A tryptophan sits just ahead of the Cys-Gly-Pro-Cys redox motif of Porphyromonas thioredoxin, and its broad indole ring marked one side of the site addressed here by a helical minibinder of 88 residues.

The target sequence: MAFEFTDANFDEHLKSGKAMVVDLWAQWCGPCRMVSPMIDEFAKQYDAEQVLIGKMDVDANTEIPTRYGVISIPTILFIKDGEVVERKVGAQPKDKLKEAIDALISK

The starting binder: NKRIKKKMLEEFAKKLEEEDGEKIREKDEEAYEKFMEALRELREADVEDIEGLKRIFKRLIDVYRRAGMDNLSNLEADAKFLIKRFQQ

All structures and effects described below were computed from models of the interface, and none was measured.

Besides that tryptophan, Trp28, the target offered Cys29 and Pro31, a loop running from Gly69 to Pro74, another carrying Val58 and Asp59, and a helix bearing Thr62 and Thr66. The binder faced them with helices 1 and 4. Each mutant was built on, and compared with, the best design up to that point, called the reference.

## Mutant 1: Leu82Val

Leu82, on binder helix 4, rested against target Ile71. Checked in silico, Leu82Val looked like a major downgrade, and the starting design remained the reference. The mutant could not be placed reliably on the target. Valine is shorter than leucine and less suited to a helix, so it may have disturbed the local packing or the helix itself.

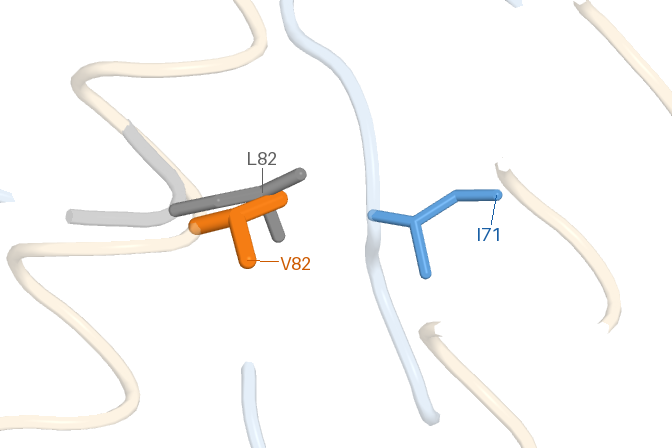
Leu82Val beside target Ile71, with the old side chain in gray, the new one in orange and target residues in blue. Each close-up shows one of several predicted models, with close polar atoms joined by dashes; some don't hold up in repeat predictions, and the text doesn't count them.

## Mutant 2: Lys27Arg

Lys27, on binder helix 1, had no persistent contact with the target. Lys27Arg was expected to improve binding greatly, and the mutant became the reference. The arginine kept the positive charge and also stayed clear of the target, so the contacts did not explain the gain.

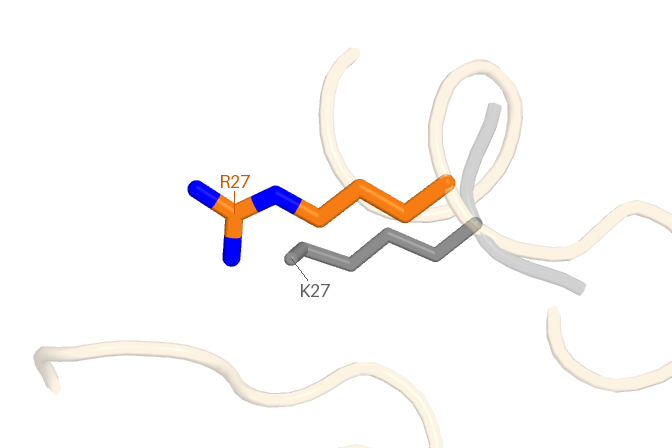
Lys27Arg on the binder, with no target residue near enough to be drawn.

## Mutant 3: Glu11Ala

Glu11, on binder helix 1, only grazed target Gly69 and Ile71. Compared with the reference, Glu11Ala produced equivalent predicted binding and was not kept. Alanine still brushed Ile71, suggesting that the glutamate had contributed little. Binder Leu82 also lost its contact with Ile71 at no evident cost, so that contact alone probably did not account for the Leu82Val result.

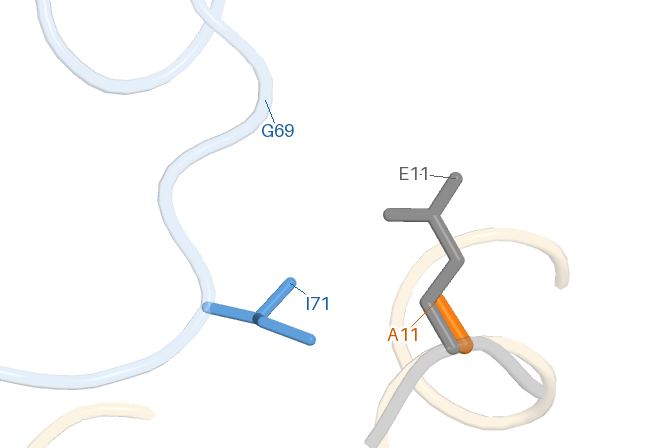
Glu11Ala near target Gly69 and Ile71.

## Mutant 4: Asp78Arg

Asp78, on binder helix 4, lay against target Ser72 and hydrogen bonded to both that serine and the backbone of Ile73. In silico, Asp78Arg came out as a severe downgrade and was discarded. No dependable complex emerged. A short hydrogen bond acceptor had become a long, positively charged donor, which probably could not engage the loop in the same way.

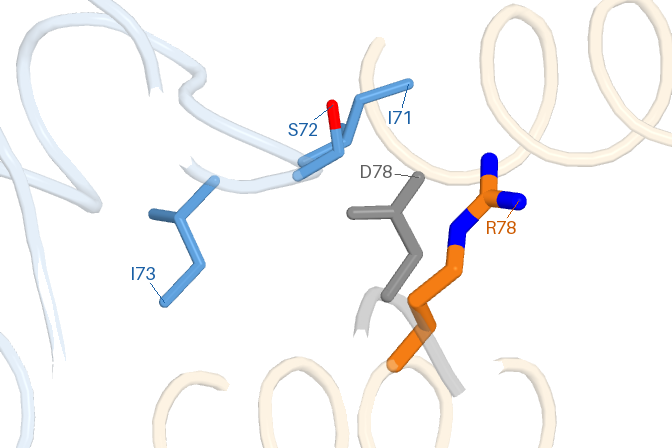
Asp78Arg beside target Ile71, Ser72 and Ile73.

## Mutant 5: Ile4Thr + Asn74Gln + Phe81His

On binder helix 1, Ile4 touched target Thr66. On helix 4, Asn74 met target Pro31, while Phe81 nestled among Val58, Val70, Ile71 and Ile73. The combination was expected to weaken binding sharply and was dropped. Its position on the target was uncertain. A smaller, more polar histidine amid those aliphatic side chains was a plausible cause, but the three mutations could not be judged separately.

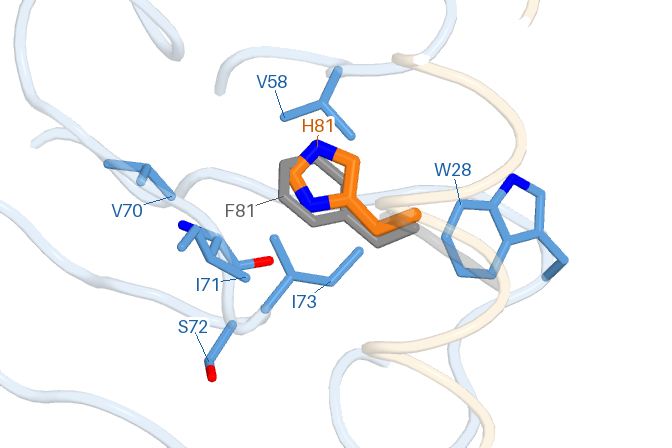
Phe81His among target Trp28, Val58, Val70, Ile71, Ser72 and Ile73.

## Mutant 6: Glu11Trp + Phe12Tyr + Lys80Asp

Binder Glu11 skimmed target Gly69 and Ile71, its neighbor Phe12 leaned on Ile71, and Lys80 on helix 4 lay against target Trp28. Together, these mutations produced much looser predicted binding, and the reference stood. The model found no convincing arrangement of the two proteins. Tryptophan might have crowded the loop, or aspartate might have lacked the reach that let lysine cover the indole ring.

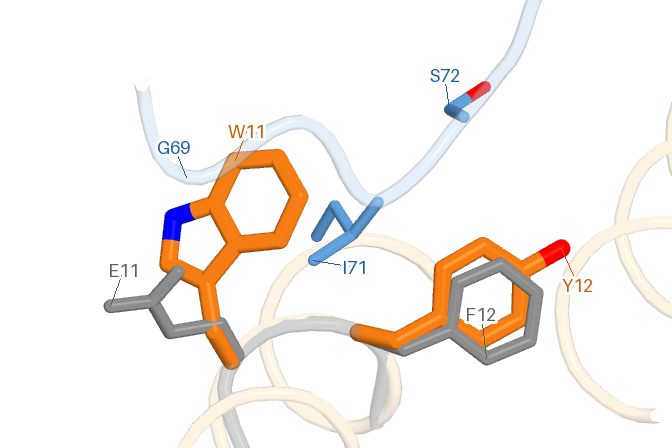
Glu11Trp + Phe12Tyr near target Gly69, Ile71 and Ser72, with the mutant superimposed on the reference pose.

## Mutant 7: Asp78Asn

Binder Asp78, with its hydrogen bonds to target Ser72 and the Ile73 backbone, was exchanged for its amide counterpart. The computed result for Asp78Asn was a large downgrade, so aspartate stayed. Again there was no trustworthy pose. Asparagine is nearly the same size as aspartate, which suggested that shape was not enough and that the loop preferred a charged group with two accepting oxygens.

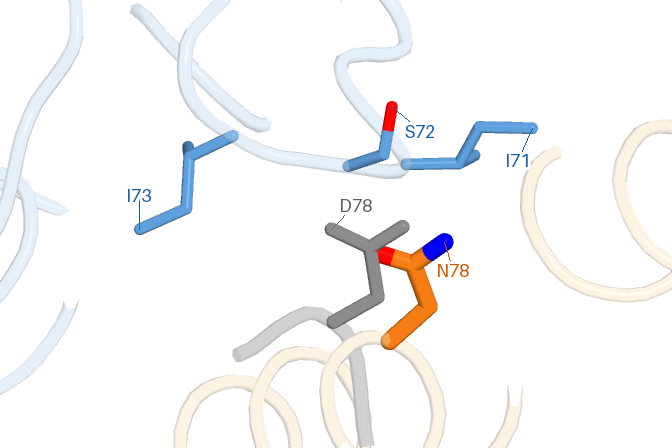
Asp78Asn next to target Ile71, Ser72 and Ile73.

## Mutant 8: Ala77Met

Ala77, on binder helix 4, sat against target Cys29. Ala77Met was expected to weaken binding substantially and was not retained. Methionine reached target Trp28, Cys29 and Pro31, and binder Phe81 gained a contact with Trp28. However, binder Asp78 lost its hydrogen bond to the Ile73 backbone, Asn74 left Pro31, and Arg85 switched from target Thr66 to the Val58 backbone. The longer side chain seemed to have shifted the helix, gaining surface at the expense of better interactions.

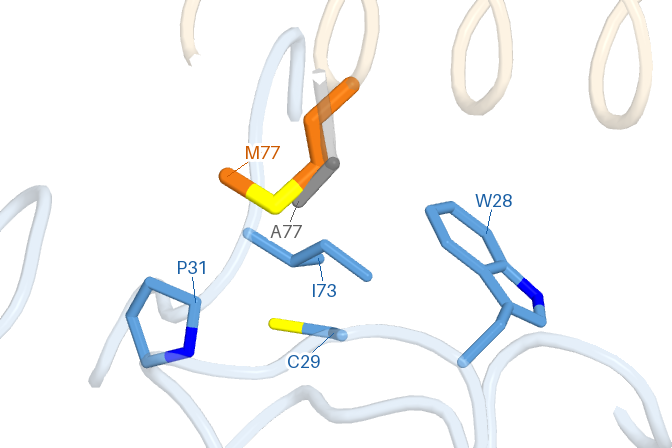
Ala77Met facing target Trp28, Cys29, Pro31 and Ile73.

## Mutant 9: Arg59Lys + Asn74Gln + Phe81Tyr

Arg59, on binder helix 3, made no lasting target contact. Binder Asn74 touched target Pro31, and Phe81 occupied the hydrophobic patch of Val58, Val70, Ile71 and Ile73. This mutant produced far tighter predicted binding and became the reference, with all three mutations carried forward.

Lys59 stayed away from the target. Gln74 kept the Pro31 contact and, being one methylene longer, reached the Ile73 backbone with a hydrogen bond. Tyr81 preserved the contacts of phenylalanine and added a hydrogen bond to the Val70 backbone. Both bonds plausibly helped fasten the loop, although no mutation was isolated. Asn74Gln had also appeared in mutant 5, so its effect there had either depended on its companions or been overwhelmed by them.

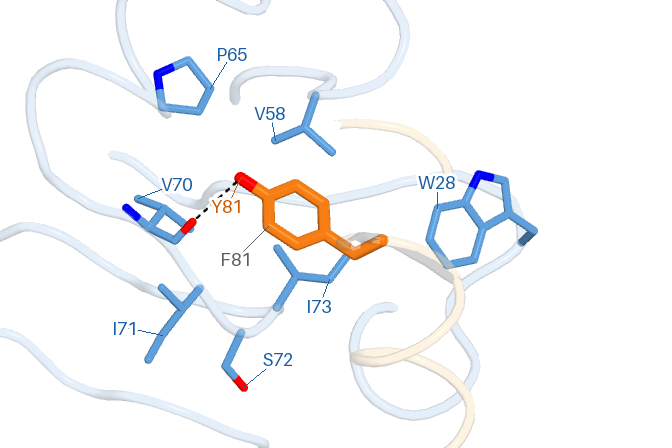
Phe81Tyr surrounded by target Trp28, Val58, Pro65, Val70, Ile71, Ser72 and Ile73.

## Mutant 10: Ala77Val

In this reference, binder Ala77 rested on target Pro31. Checked in silico, Ala77Val looked like a wash, and alanine was kept. Valine contacted target Trp28, Cys29 and Ile73, while binder Gln74 slipped off Pro31 and Arg85 traded target Thr66 for Thr62 and the Val58 backbone. Unlike methionine, the compact valine left the hydrogen bonds of Asp78 intact, which may explain why it was tolerated.

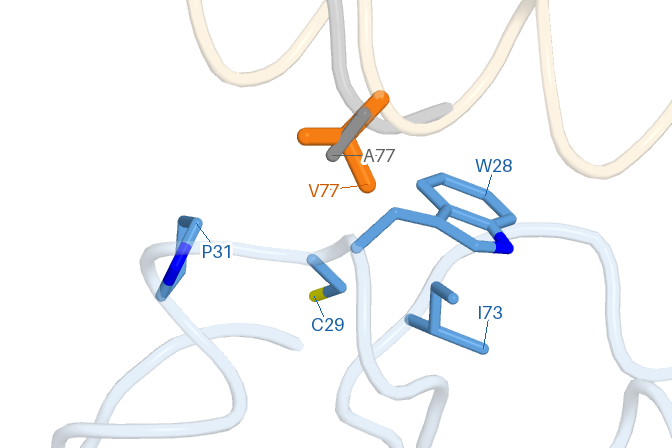
Ala77Val facing target Trp28, Cys29, Pro31 and Ile73.

## Mutant 11: Met8Glu + Lys15Glu

On binder helix 1, Met8 lay against target Ile71, and Lys15 lightly brushed Ile71, Ser72 and Val89. The pair was expected to weaken binding greatly and was set aside. Glu8 still met Ile71, as binder Glu11 now did, and Glu15 just reached it. Binder Arg85 moved its hydrogen bond from target Thr66 to the Val70 backbone. Surrounding an isoleucine with carboxylates probably carried a cost in lost hydration and mutual repulsion, though neither mutation was tested alone.

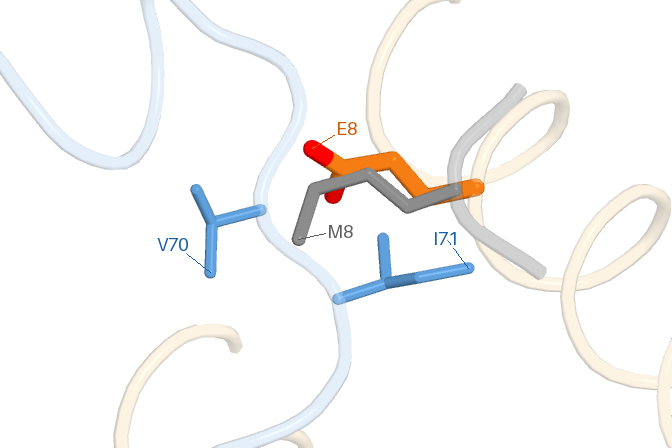
Met8Glu beside target Val70 and Ile71.

## Mutant 12: Ile4Leu + Phe12Ala + Tyr81Leu

Binder Ile4 touched target Thr66, Phe12 covered Ile71, and Tyr81 filled the hydrophobic patch while bonding to the Val70 backbone. Against the reference, this mutant produced much looser predicted binding and went no further. Leu4 and Ala12 made only faint contact with their partners. Leu81 met target Val58, Ile71, Ser72 and Ile73 but lost Val70 and the hydrogen bond. New contacts elsewhere, including one from binder Arg85 to the Val70 backbone, did not compensate. Removing both aromatic rings likely left the loop poorly covered, but their shares of the loss were unknown.

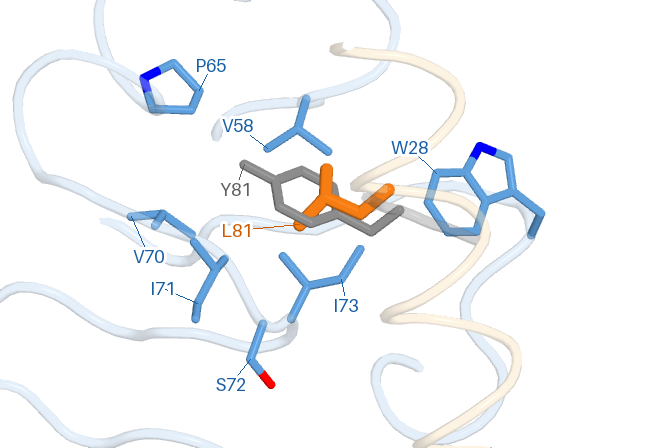
Tyr81Leu among target Trp28, Val58, Pro65, Val70, Ile71, Ser72 and Ile73.

## Mutant 13: Met8Phe

Binder Met8 leaned on target Ile71 from helix 1. In silico, Met8Phe appeared to be an even trade, and methionine remained. The ring kept Ile71 and spread onto target Thr66 and Gly69. Either nonpolar side chain seemed adequate here, and a wider footprint brought no predicted benefit.

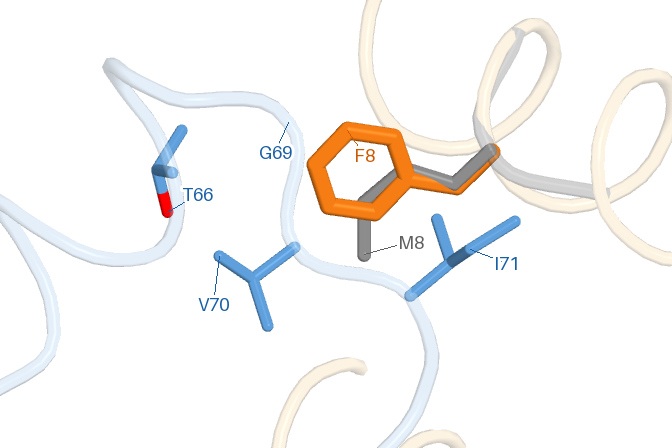
Met8Phe against target Thr66, Gly69, Val70 and Ile71.

## Mutant 14: Ala77Leu + Asp78Ser + Lys84Ser

Along binder helix 4, Ala77 touched target Pro31 and Asp78 bonded to Ser72 and the Ile73 backbone. Lys84 lay on target Trp28 and formed a salt bridge with Asp59. These mutations were expected to weaken binding severely and were not adopted. Leu77 kept Pro31, but Ser78 only grazed Ile71 and Ser72, and Ser84 gave up Trp28 and the salt bridge for a hydrogen bond to Asp59. Binder Gln74 also lost its hold on Pro31 and Ile73. Losing Asp78 fitted the earlier results at that position, although the other two mutations could have contributed.

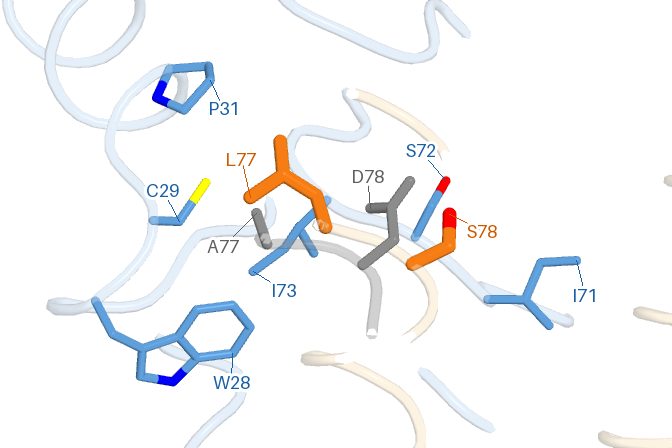
Ala77Leu + Asp78Ser near target Trp28, Cys29, Pro31, Ile71, Ser72 and Ile73.

## Mutant 15: Asp78Tyr

Binder Asp78 still linked helix 4 to target Ser72 and the Ile73 backbone. Asp78Tyr produced far looser predicted binding than the reference and was abandoned. The complex could not be modelled with any certainty. A hydroxyl at the end of a bulky ring presumably could not stand in for a carboxylate held close to the helix.

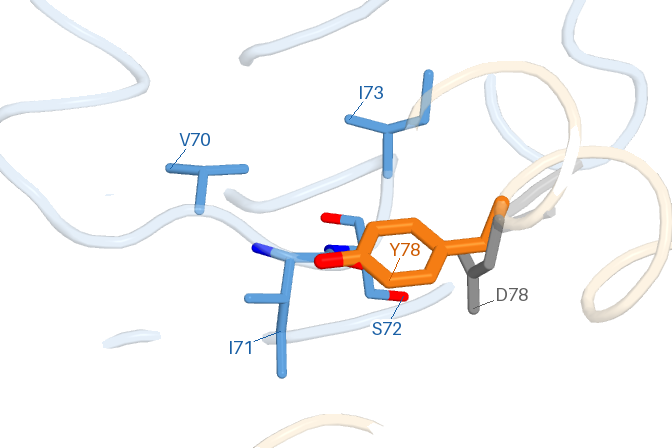
Asp78Tyr by target Val70, Ile71, Ser72 and Ile73, with the mutant overlaid on the reference pose.

## Mutant 16: Lys5Tyr + Phe12Tyr

On binder helix 1, Lys5 had no regular target partner, and Phe12 rested on target Ile71. Checked in silico, the pair looked like a wash, leaving the reference unchanged. Tyr5 did not engage the target, Tyr12 kept Ile71, and binder Arg85 picked up a contact with target Thr62. Position 12 apparently accepted either ring, making Phe12Tyr a less likely cause of the result for mutant 6.

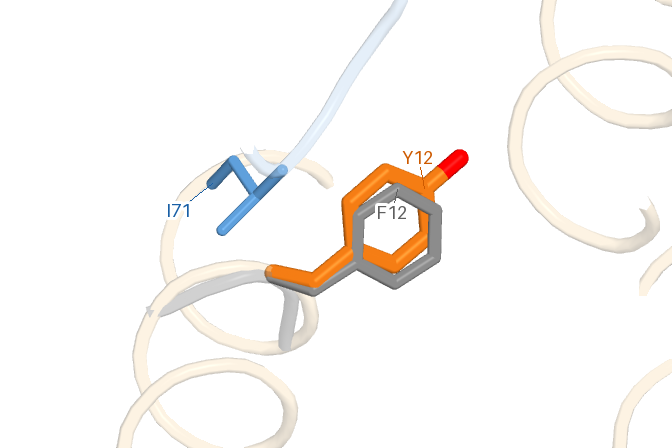
Phe12Tyr against target Ile71.

## Mutant 17: Lys5Tyr + Arg85Leu

Binder Lys5 stood clear of the target, while Arg85 on helix 4 hydrogen bonded to target Thr66. The two mutations were expected to improve binding, by less than the earlier gains, and both were kept. Leu85 settled on target Thr62, and Tyr5 now lay against Thr66. Binder Met8, Lys15 and Ala77 gained contacts with target Gly69, Ile71 and Cys29, respectively.

Threonine has a methyl group as well as a hydroxyl, so nonpolar packing may have served as well as a hydrogen bond that had often shifted between models. Because Tyr5 had not reached the target in mutant 16, removing the arginine may have made room for it, but Arg85Leu was never tried alone.

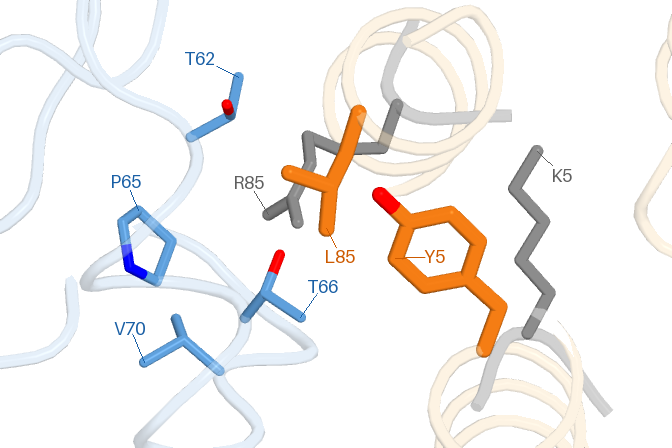
Arg85Leu + Lys5Tyr near target Thr62, Pro65, Thr66 and Val70.

## The resulting design

Mutant 17 was the best design overall, with a confidently modelled interface and far stronger predicted binding than the start. It carried Lys5Tyr + Lys27Arg + Arg59Lys + Asn74Gln + Phe81Tyr + Arg85Leu.

Its sequence: NKRIYKKMLEEFAKKLEEEDGEKIRERDEEAYEKFMEALRELREADVEDIEGLKRIFKKLIDVYRRAGMDNLSQLEADAKYLIKLFQQ

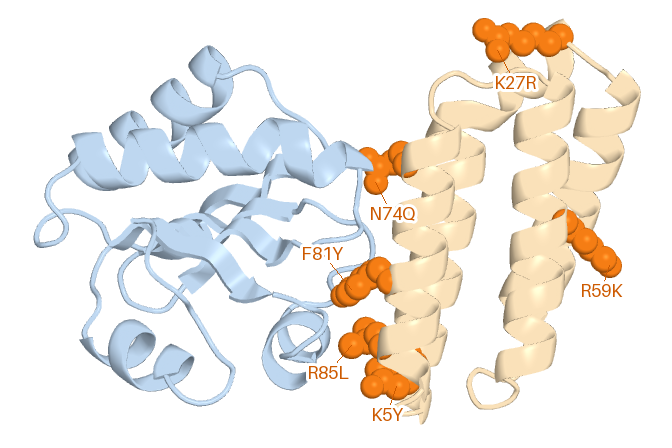
The whole final complex, with the target in pale blue, the binder in pale orange and side chains that differ from the start as orange spheres.

## What the target wanted

The predictions favored a binder that combined hydrogen bonds to the target loop from Val70 to Ile73 with hydrophobic cover around it. The clearest requirement was aspartate at binder position 78, facing target Ser72 and the Ile73 backbone. The best design supported it with Gln74, bonded to the same residue's backbone, and Tyr81, which filled the hydrophobic patch and bonded to the Val70 backbone.

Around target Ile71, the models favored a nonpolar residue at binder position 8, an aromatic ring at 12 and leucine at 82. Near the redox motif they preferred a small residue at 77, while the long Lys80 and Lys84 covered target Trp28, with Lys84 also pairing with Asp59. Binder Tyr5 and Leu85 together suited target Thr66 and Thr62. Arg27 was favored too, for reasons the interface did not reveal.

The predictions argued against replacing Asp78, even with asparagine, and against methionine at 77 or valine at 82. On the weaker evidence of combined mutations, they also disfavored added acidic residues beside target Ile71 and histidine or leucine at 81. Extra contacts were not enough in themselves, especially when they came at the cost of hydrogen bonds to the loop.